# Shaping a nanobody against a Veillonella DUF3343 protein

The target was a DUF3343 domain-containing protein from Veillonella: MDTLIMFTSYYFATKAETLFKEKGLVMKLIPTPPQLHHACGLCILLKRVDLGRALGYMRDNGISHSGVYSYGGSAKDCVKLSADELFGESLRG

The starting nanobody, numbered sequentially along its chain, was: QLQLVESGGGLVQAGGSMRLSCAASRNVKFNVMGWHRQAPGKQRELVAKIFAGITYYADSVKGRFTISRDNTKNTVYLQMNSLKVEDTAVYYCAAAPFVNPTDYWGQGTQVTVSS

Computed backbone of the complex, before any changes:
Amino acid sequence: MDTLIMFTSYYFATKAETLFKEKGLVMKLIPTPPQLHHACGLCILLKRVDLGRALGYMRDNGISHSGVYSYGGSAKDCVKLSADELFGESLRG
Amino acid sequence: QLQLVESGGGLVQAGGSMRLSCAASRNVKFNVMGWHRQAPGKQRELVAKIFAGITYYADSVKGRFTISRDNTKNTVYLQMNSLKVEDTAVYYCAAAPFVNPTDYWGQGTQVTVSS
């Protein structure tokens, strides 16, 4: 697992976890890495290949997020993904 | 398998506004949706794309064009304001699965901006 979804509140983080379990997404609800200094102490760790389904489910259910990060296994390796990095190869211009 | 049908193109004066629509033949909520355009004698270029509230715009259209979508109607929109003659092109709707390189294309709709 190499991707973090960050949340603005505990409510959205736990709502997302419940939704992802219902949809069969493999993920973990984990403490937010301390270096990120977020107000919400919970985030979701999942695989990059599952990110599209995760974001699509969240949008469909009114669950907001405060950004998506790459995760290398330590707090040092967390980098916020730009919109272009999130889209990847899709509709490259 | 997935069909995309554009509408809303036509003739408009410079400085005017126009809204393009793209209807998808099935649910596209897990697809990146976007608009490309091809002007006469030029290569096709990305104009805008959207997924899950995340957007991208080409520099030439930032602040003038707005992409949006209504997943309940399986429809994507391009609102074009402050139109310039250089915006004259065939506009194509496009769809791709998130992070998948397979693209689906509409047949295009002509937008002509006259001065």

All structures and changes in binding described here came from computation, not experiment.

## CDR1 and CDR2 along the target's helices

Round 1 combined Lys29→Ser and Tyr56→Trp, and computed binding went up sharply. Lys29 had formed a salt bridge with target Asp60; serine hydrogen-bonded to it instead and also touched target Arg59. Tyr56 had only grazed target Phe87, whereas tryptophan lay against target Ala83, Asp84 and Phe87 and hydrogen-bonded to Asp84. Fuller coverage of that helix may have helped. Both replacements entered the template, the best design so far and the basis of the next round.

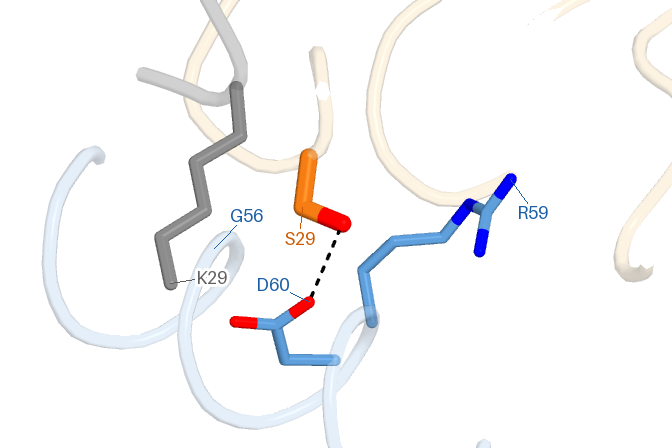
Lys29→Ser, with the old side chain gray, the new one orange, and target Gly56, Arg59 and Asp60 blue. Each close-up shows one of several predicted models, with close polar atoms joined by dashes; the text goes by what most predictions agree on, which may be fewer bonds.

Round 2 tried Ser29→His with Lys49→Gln, and the predicted effect was strongly negative. The variant could not be placed reliably on the target. In the template, Lys49 lay along target Phe87, Ser90 and Leu91 and hydrogen-bonded to the Ser90 backbone. Shorter, uncharged glutamine may have failed in that role, or histidine may have fitted poorly beside target Asp60.

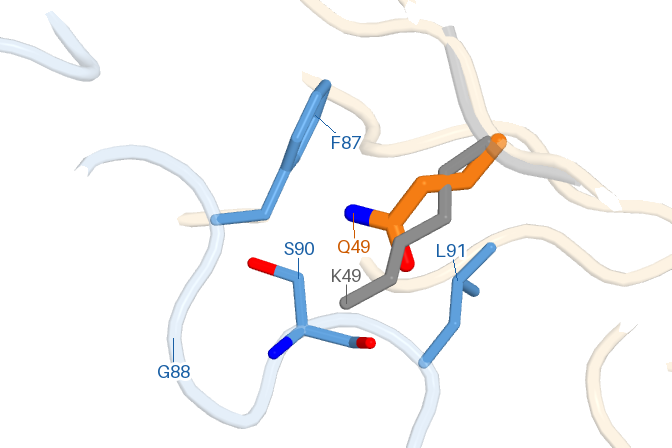
Lys49→Gln overlaid on the template's pose, near target Phe87, Ser90 and Leu91.

In round 3, Ala52→Gly and Ile54→Leu were predicted to impair binding severely. Ala52 had touched target Leu55, and Ile54 had met target His65, Leu86 and Phe87. Glycine removes a methyl group and loosens the backbone, while leucine moves a branch point. Either could have disturbed CDR2, but no dependable structure showed how.

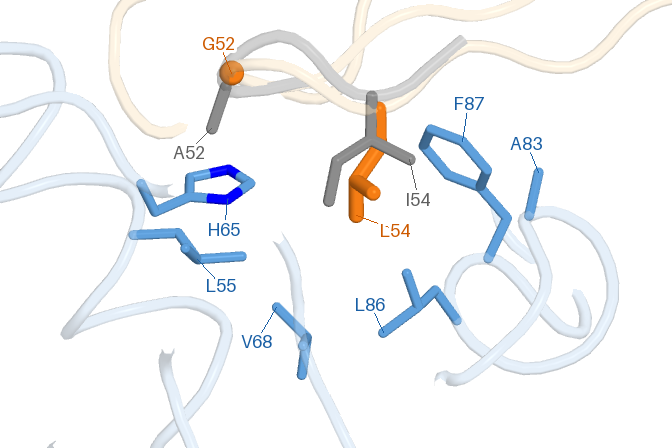
Ala52→Gly and Ile54→Leu overlaid on the template's pose, near target Leu55, His65, Leu86 and Phe87.

Round 4 made Phe51→Val alone, and computed binding fell steeply. The binder's ring had covered target Gly52, Leu55 and Phe87. A glycine leaves room on a helix surface for a broad side chain, and valine was probably too short to fill it, although the variant's placement was uncertain.

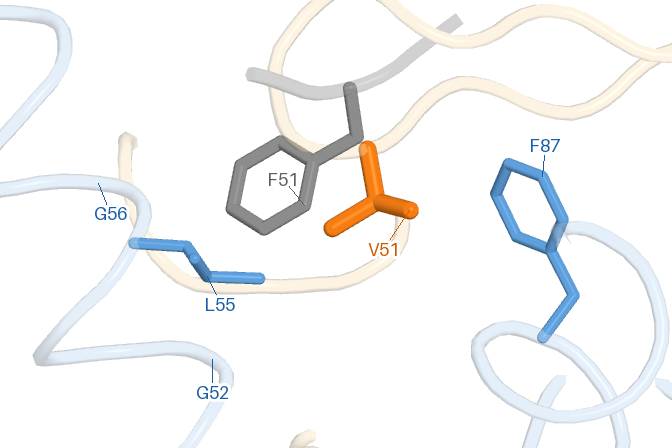
Phe51→Val beside target Gly52, Leu55 and Phe87.

Round 5 introduced Trp56→Leu, which was predicted to improve binding and joined the template. Leucine kept the contacts with target Ala83, Asp84 and Phe87 without the hydrogen bond, suggesting that nonpolar fit mattered more here. In CDR3, Ala94 regained contact with target Leu91 and the Pro97 backbone bonded to target Ser90.

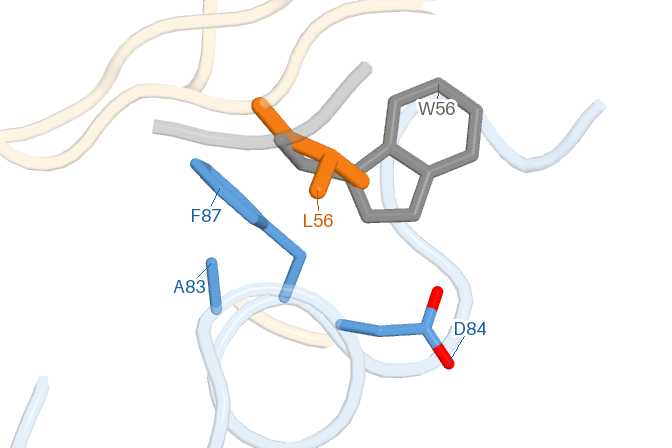
Trp56→Leu beside target Ala83, Asp84 and Phe87.

## Around target Phe87 and the terminal loop

Round 6 paired Ile50→Trp with Ala94→Val, for a large negative predicted effect. Ile50 had scarcely reached target Phe87, while Ala94 sat against target Leu91. Both replacements added bulk, so crowding was plausible, but there was no trustworthy complex to confirm it.

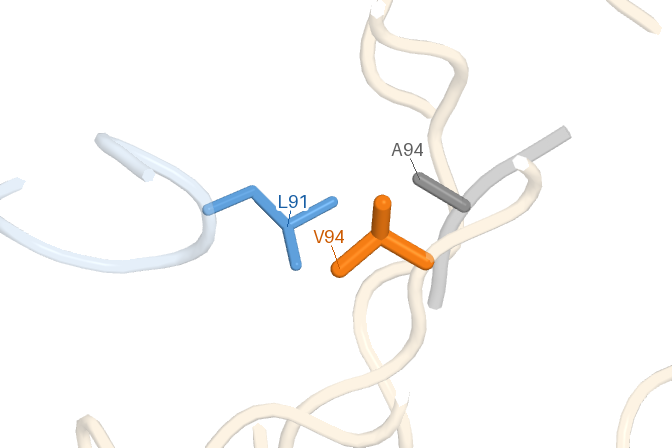
Ala94→Val beside target Leu91.

With Phe51→Tyr and Asn100→Tyr in round 7, computed binding went up, and both were carried forward. Tyr51 preserved the ring's contacts with target Gly52 and Phe87, and its hydroxyl added a hydrogen bond to the Gly52 backbone. Tyr100 still bonded to target Ser90 through its own main chain, though the backbone-to-backbone link was gone. The bond from Tyr51 offered the readier explanation, but neither replacement was tested alone.

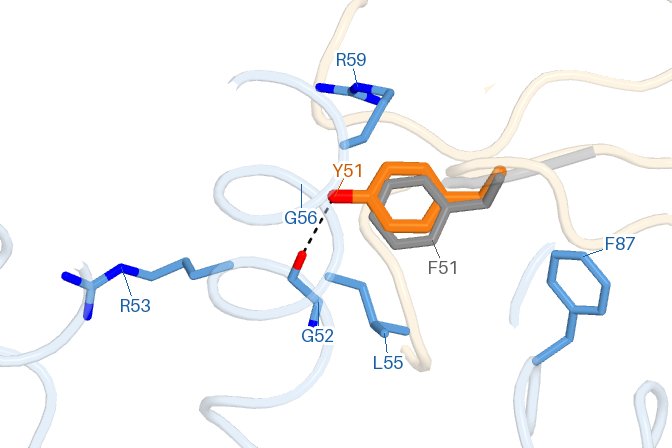
Phe51→Tyr beside target Gly52, Leu55 and Phe87.

Round 8 brought Val32→Ile and Pro101→Leu, which were predicted to impair binding greatly. Val32 had nestled among target Phe87, Ser90 and Leu91, and Pro101 had rested on target Glu89. The new geometry was unresolved, but isoleucine may have overfilled a snug site, or losing proline may have loosened CDR3.

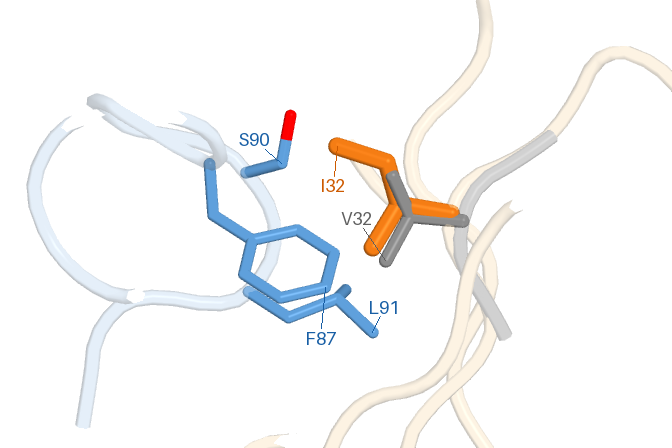
Val32→Ile overlaid on the template's pose, near target Phe87, Ser90 and Leu91.

Round 9 restored a starting residue through Leu56→Tyr, and computed binding dropped sharply. Leucine had pressed against target Asp84 and Phe87, whereas tyrosine merely brushed Phe87, and CDR3 lost some contact with the target's terminal loop. Since the larger tryptophan had also packed here, shape seemed a likelier cause than size.

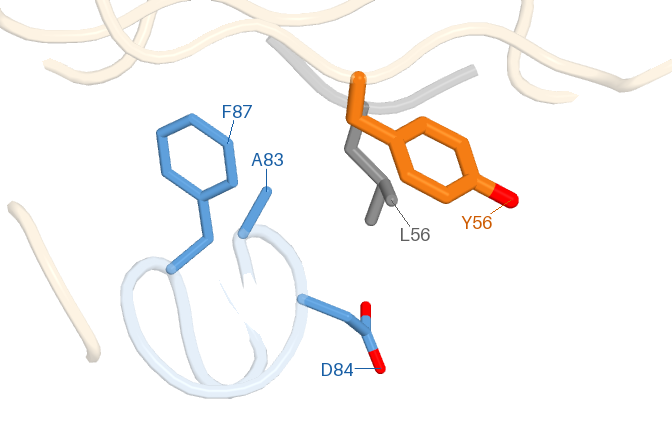
Leu56→Tyr beside target Ala83, Asp84 and Phe87.

In round 10, Leu56→Asn and Val99→Gln had a strongly negative predicted effect. No convincing bound arrangement emerged. Polar asparagine was presumably a poor substitute for leucine against target Phe87. Val99 had bonded through its backbone to target Phe87, Glu89 and Ser90, so any harm from glutamine may have come through a change in loop shape.

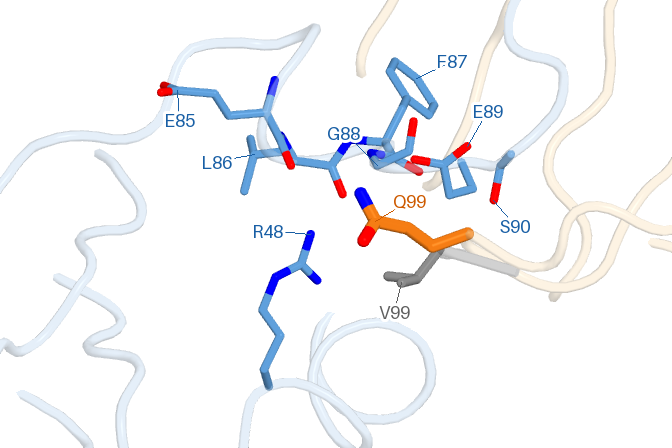
Val99→Gln overlaid on the template's pose, near target Phe87, Glu89 and Ser90.

## The CDR1 side of the interface

Round 11 tested Ser29→Tyr, and computed binding went far down. In this template, Ser29 reached target Arg59 through a backbone hydrogen bond. Tyrosine could make that bond too, so the known contacts did not explain the loss. Its ring may have lacked room, but the variant could not be positioned with confidence.

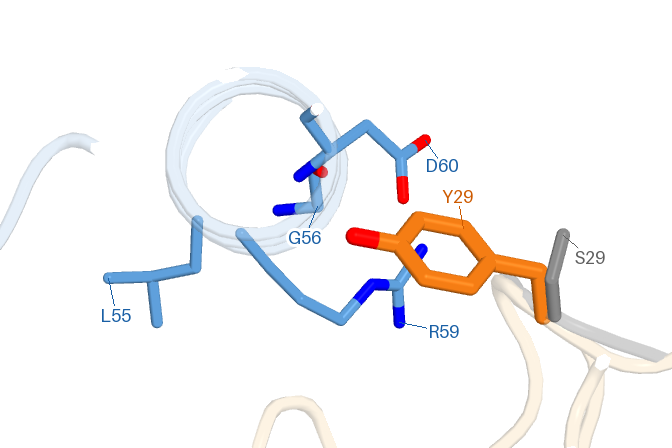
Ser29→Tyr overlaid on the template's pose, near target Arg59 and Asp60.

Phe30→Gln and Ala95→Trp, in round 12, were predicted to impair binding heavily. Phe30 had spread across target Arg53, Gly56 and Tyr57, another ring over a helical glycine, while Ala95 hardly met target Leu91. Without a reliable model, loss of the ring could not be distinguished from crowding by tryptophan.

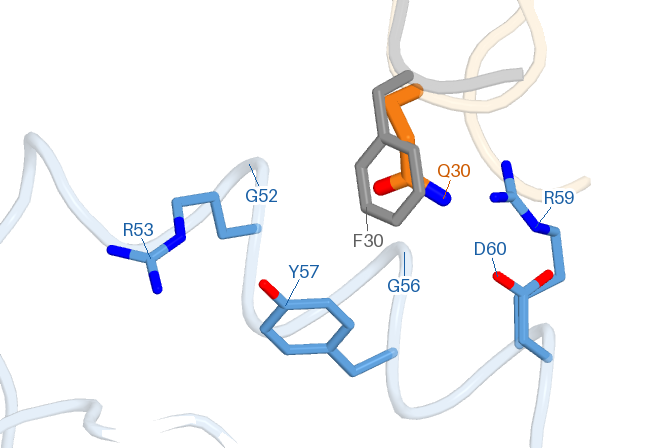
Phe30→Gln overlaid on the template's pose, near target Arg53, Gly56 and Tyr57.

Round 13 combined Val32→Met and Thr55→Met, and the predicted effect was markedly negative. The binding geometry was again uncertain. Thr55 had been peripheral, whereas Val32 contacted target Phe87, Ser90 and Leu91. As in round 8, a larger residue at binder position 32 may have been unwelcome, though both rounds included another replacement.

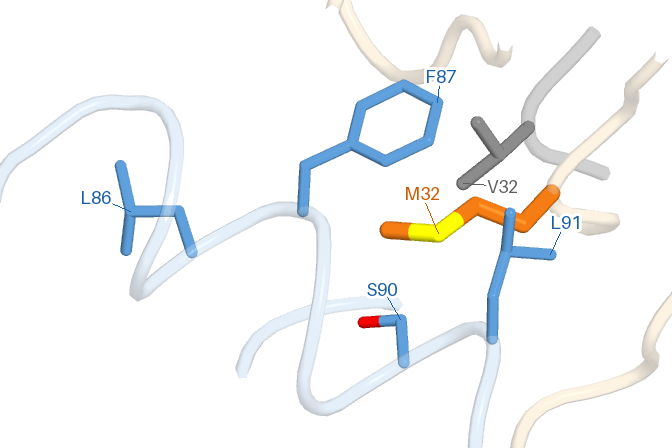
Val32→Met beside target Phe87, Ser90 and Leu91.

## CDR2 between the helices

Round 14 isolated Ile54→Leu, and computed binding fell a long way. Isoleucine had touched target Ala83, Leu86 and Phe87, but leucine kept only Phe87. Binder Arg44 and Lys49 gained hydrogen bonds to the target's backbone, while CDR3 lost bonds to target Glu89 and Ser90. These isomers are similarly hydrophobic, so the position of the branch probably mattered.

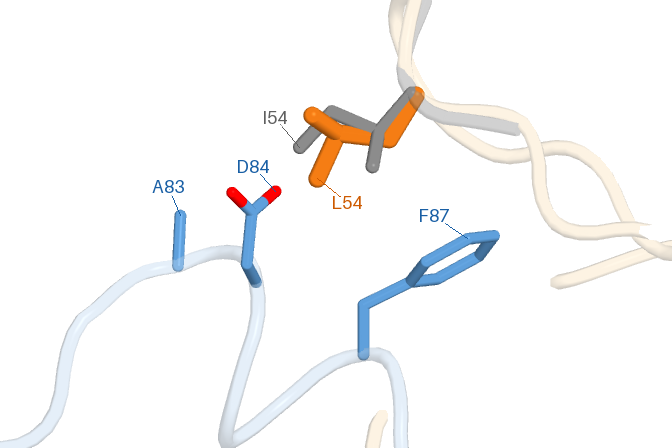
Ile54→Leu, with the old binder overlaid on the new pose, near target Ala83, Asp84 and Phe87.

In round 15, Ser29→Arg and Tyr51→Ile were predicted to impair binding severely. Arginine might have been expected to suit nearby target Asp60, but no credible complex supported that pairing. Isoleucine meanwhile removed both the ring and the hydroxyl that had engaged target Gly52.

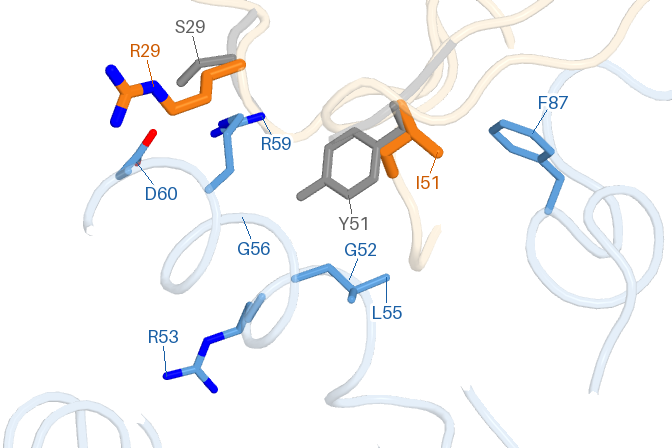
Ser29→Arg and Tyr51→Ile overlaid on the template's pose, near target Gly52, Arg59, Asp60 and Phe87.

Round 16 paired Ile50→Arg with Tyr51→Ile, and computed binding went down steeply. This variant also lacked a dependable placement. The recurring loss of the ring against target Gly52 and Phe87 was a plausible cause, although a charge at nonpolar binder position 50 could have contributed.

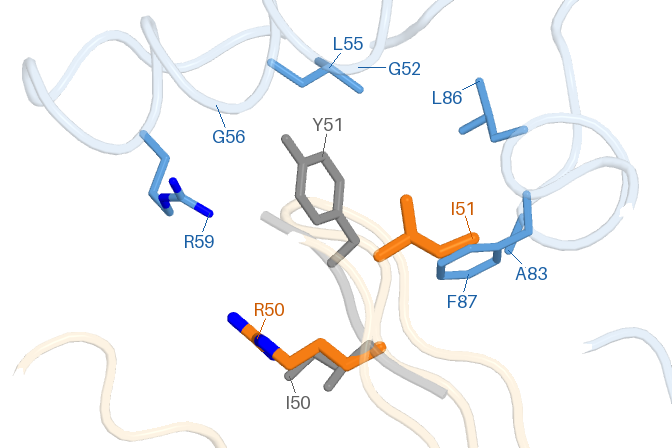
Ile50→Arg and Tyr51→Ile overlaid on the template's pose, near target Gly52 and Phe87.

For Tyr51→Leu and Ile54→Leu in round 17, the predicted effect was strongly negative. Binder Leu51 still touched target Gly52 but lost the hydrogen bond and the contact with target Phe87. Leu54 kept all of isoleucine's partners this time, yet it had been damaging alone, so the loss could not be assigned wholly to position 51.

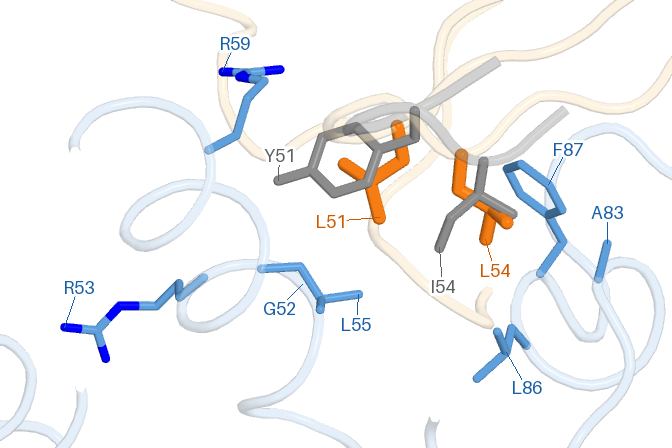
Tyr51→Leu and Ile54→Leu beside target Gly52, Ala83, Leu86 and Phe87.

## The space around target Leu91

Round 18 made Gly34→Ile and Ala94→Ile, and computed binding dropped greatly. Ile34 gained contact with target Leu91, which glycine had barely reached, but Ile94 lost alanine's contact with it. Binder His36 also parted from Leu91, while Val32 lost its packing and Lys49 its hydrogen bond to target Ser90. The added bulk appeared to displace the target's terminal loop.

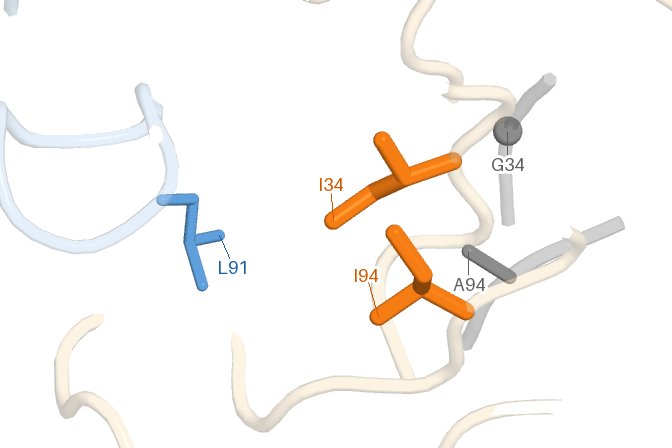
Gly34→Ile and Ala94→Ile beside target Leu91.

## What the target wants from a binder

The best design was the template from round 7, predicted to bind far better than the start. It carried Lys29→Ser, Phe51→Tyr, Tyr56→Leu and Asn100→Tyr.

Its sequence was: QLQLVESGGGLVQAGGSMRLSCAASRNVSFNVMGWHRQAPGKQRELVAKIYAGITLYADSVKGRFTISRDNTKNTVYLQMNSLKVEDTAVYYCAAAPFVYPTDYWGQGTQVTVSS

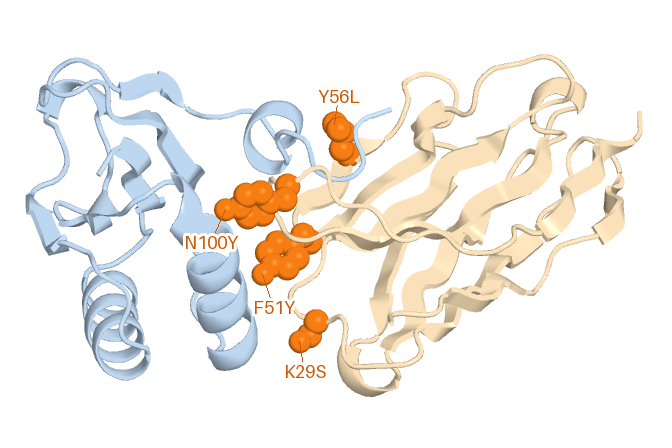
The final complex, with the target pale blue, the binder pale orange and side chains that differ from the start as orange spheres.

The predictions favored a closely fitted, largely nonpolar surface around target Phe87 and Leu91. On the binder, this meant isoleucine rather than leucine at 54 and leucine ahead of tryptophan or tyrosine at 56, supported by Val32 and Phe98. Over the target helix bearing Gly52 and Gly56, they favored an aromatic ring at binder position 51, probably best as tyrosine, alongside Phe30 and a small serine at 29. Binder Lys49 and the CDR3 backbone supplied hydrogen bonds around target Ser90.

The predictions argued against aliphatic residues at binder position 51 and a bulky ring at 29. More tentatively, because the evidence came from paired replacements, they argued against polar substitutes at 30 and 56, giving up Lys49, or enlarging Val32, Gly34 and Ala94, whose small size seemed to leave room for target Leu91.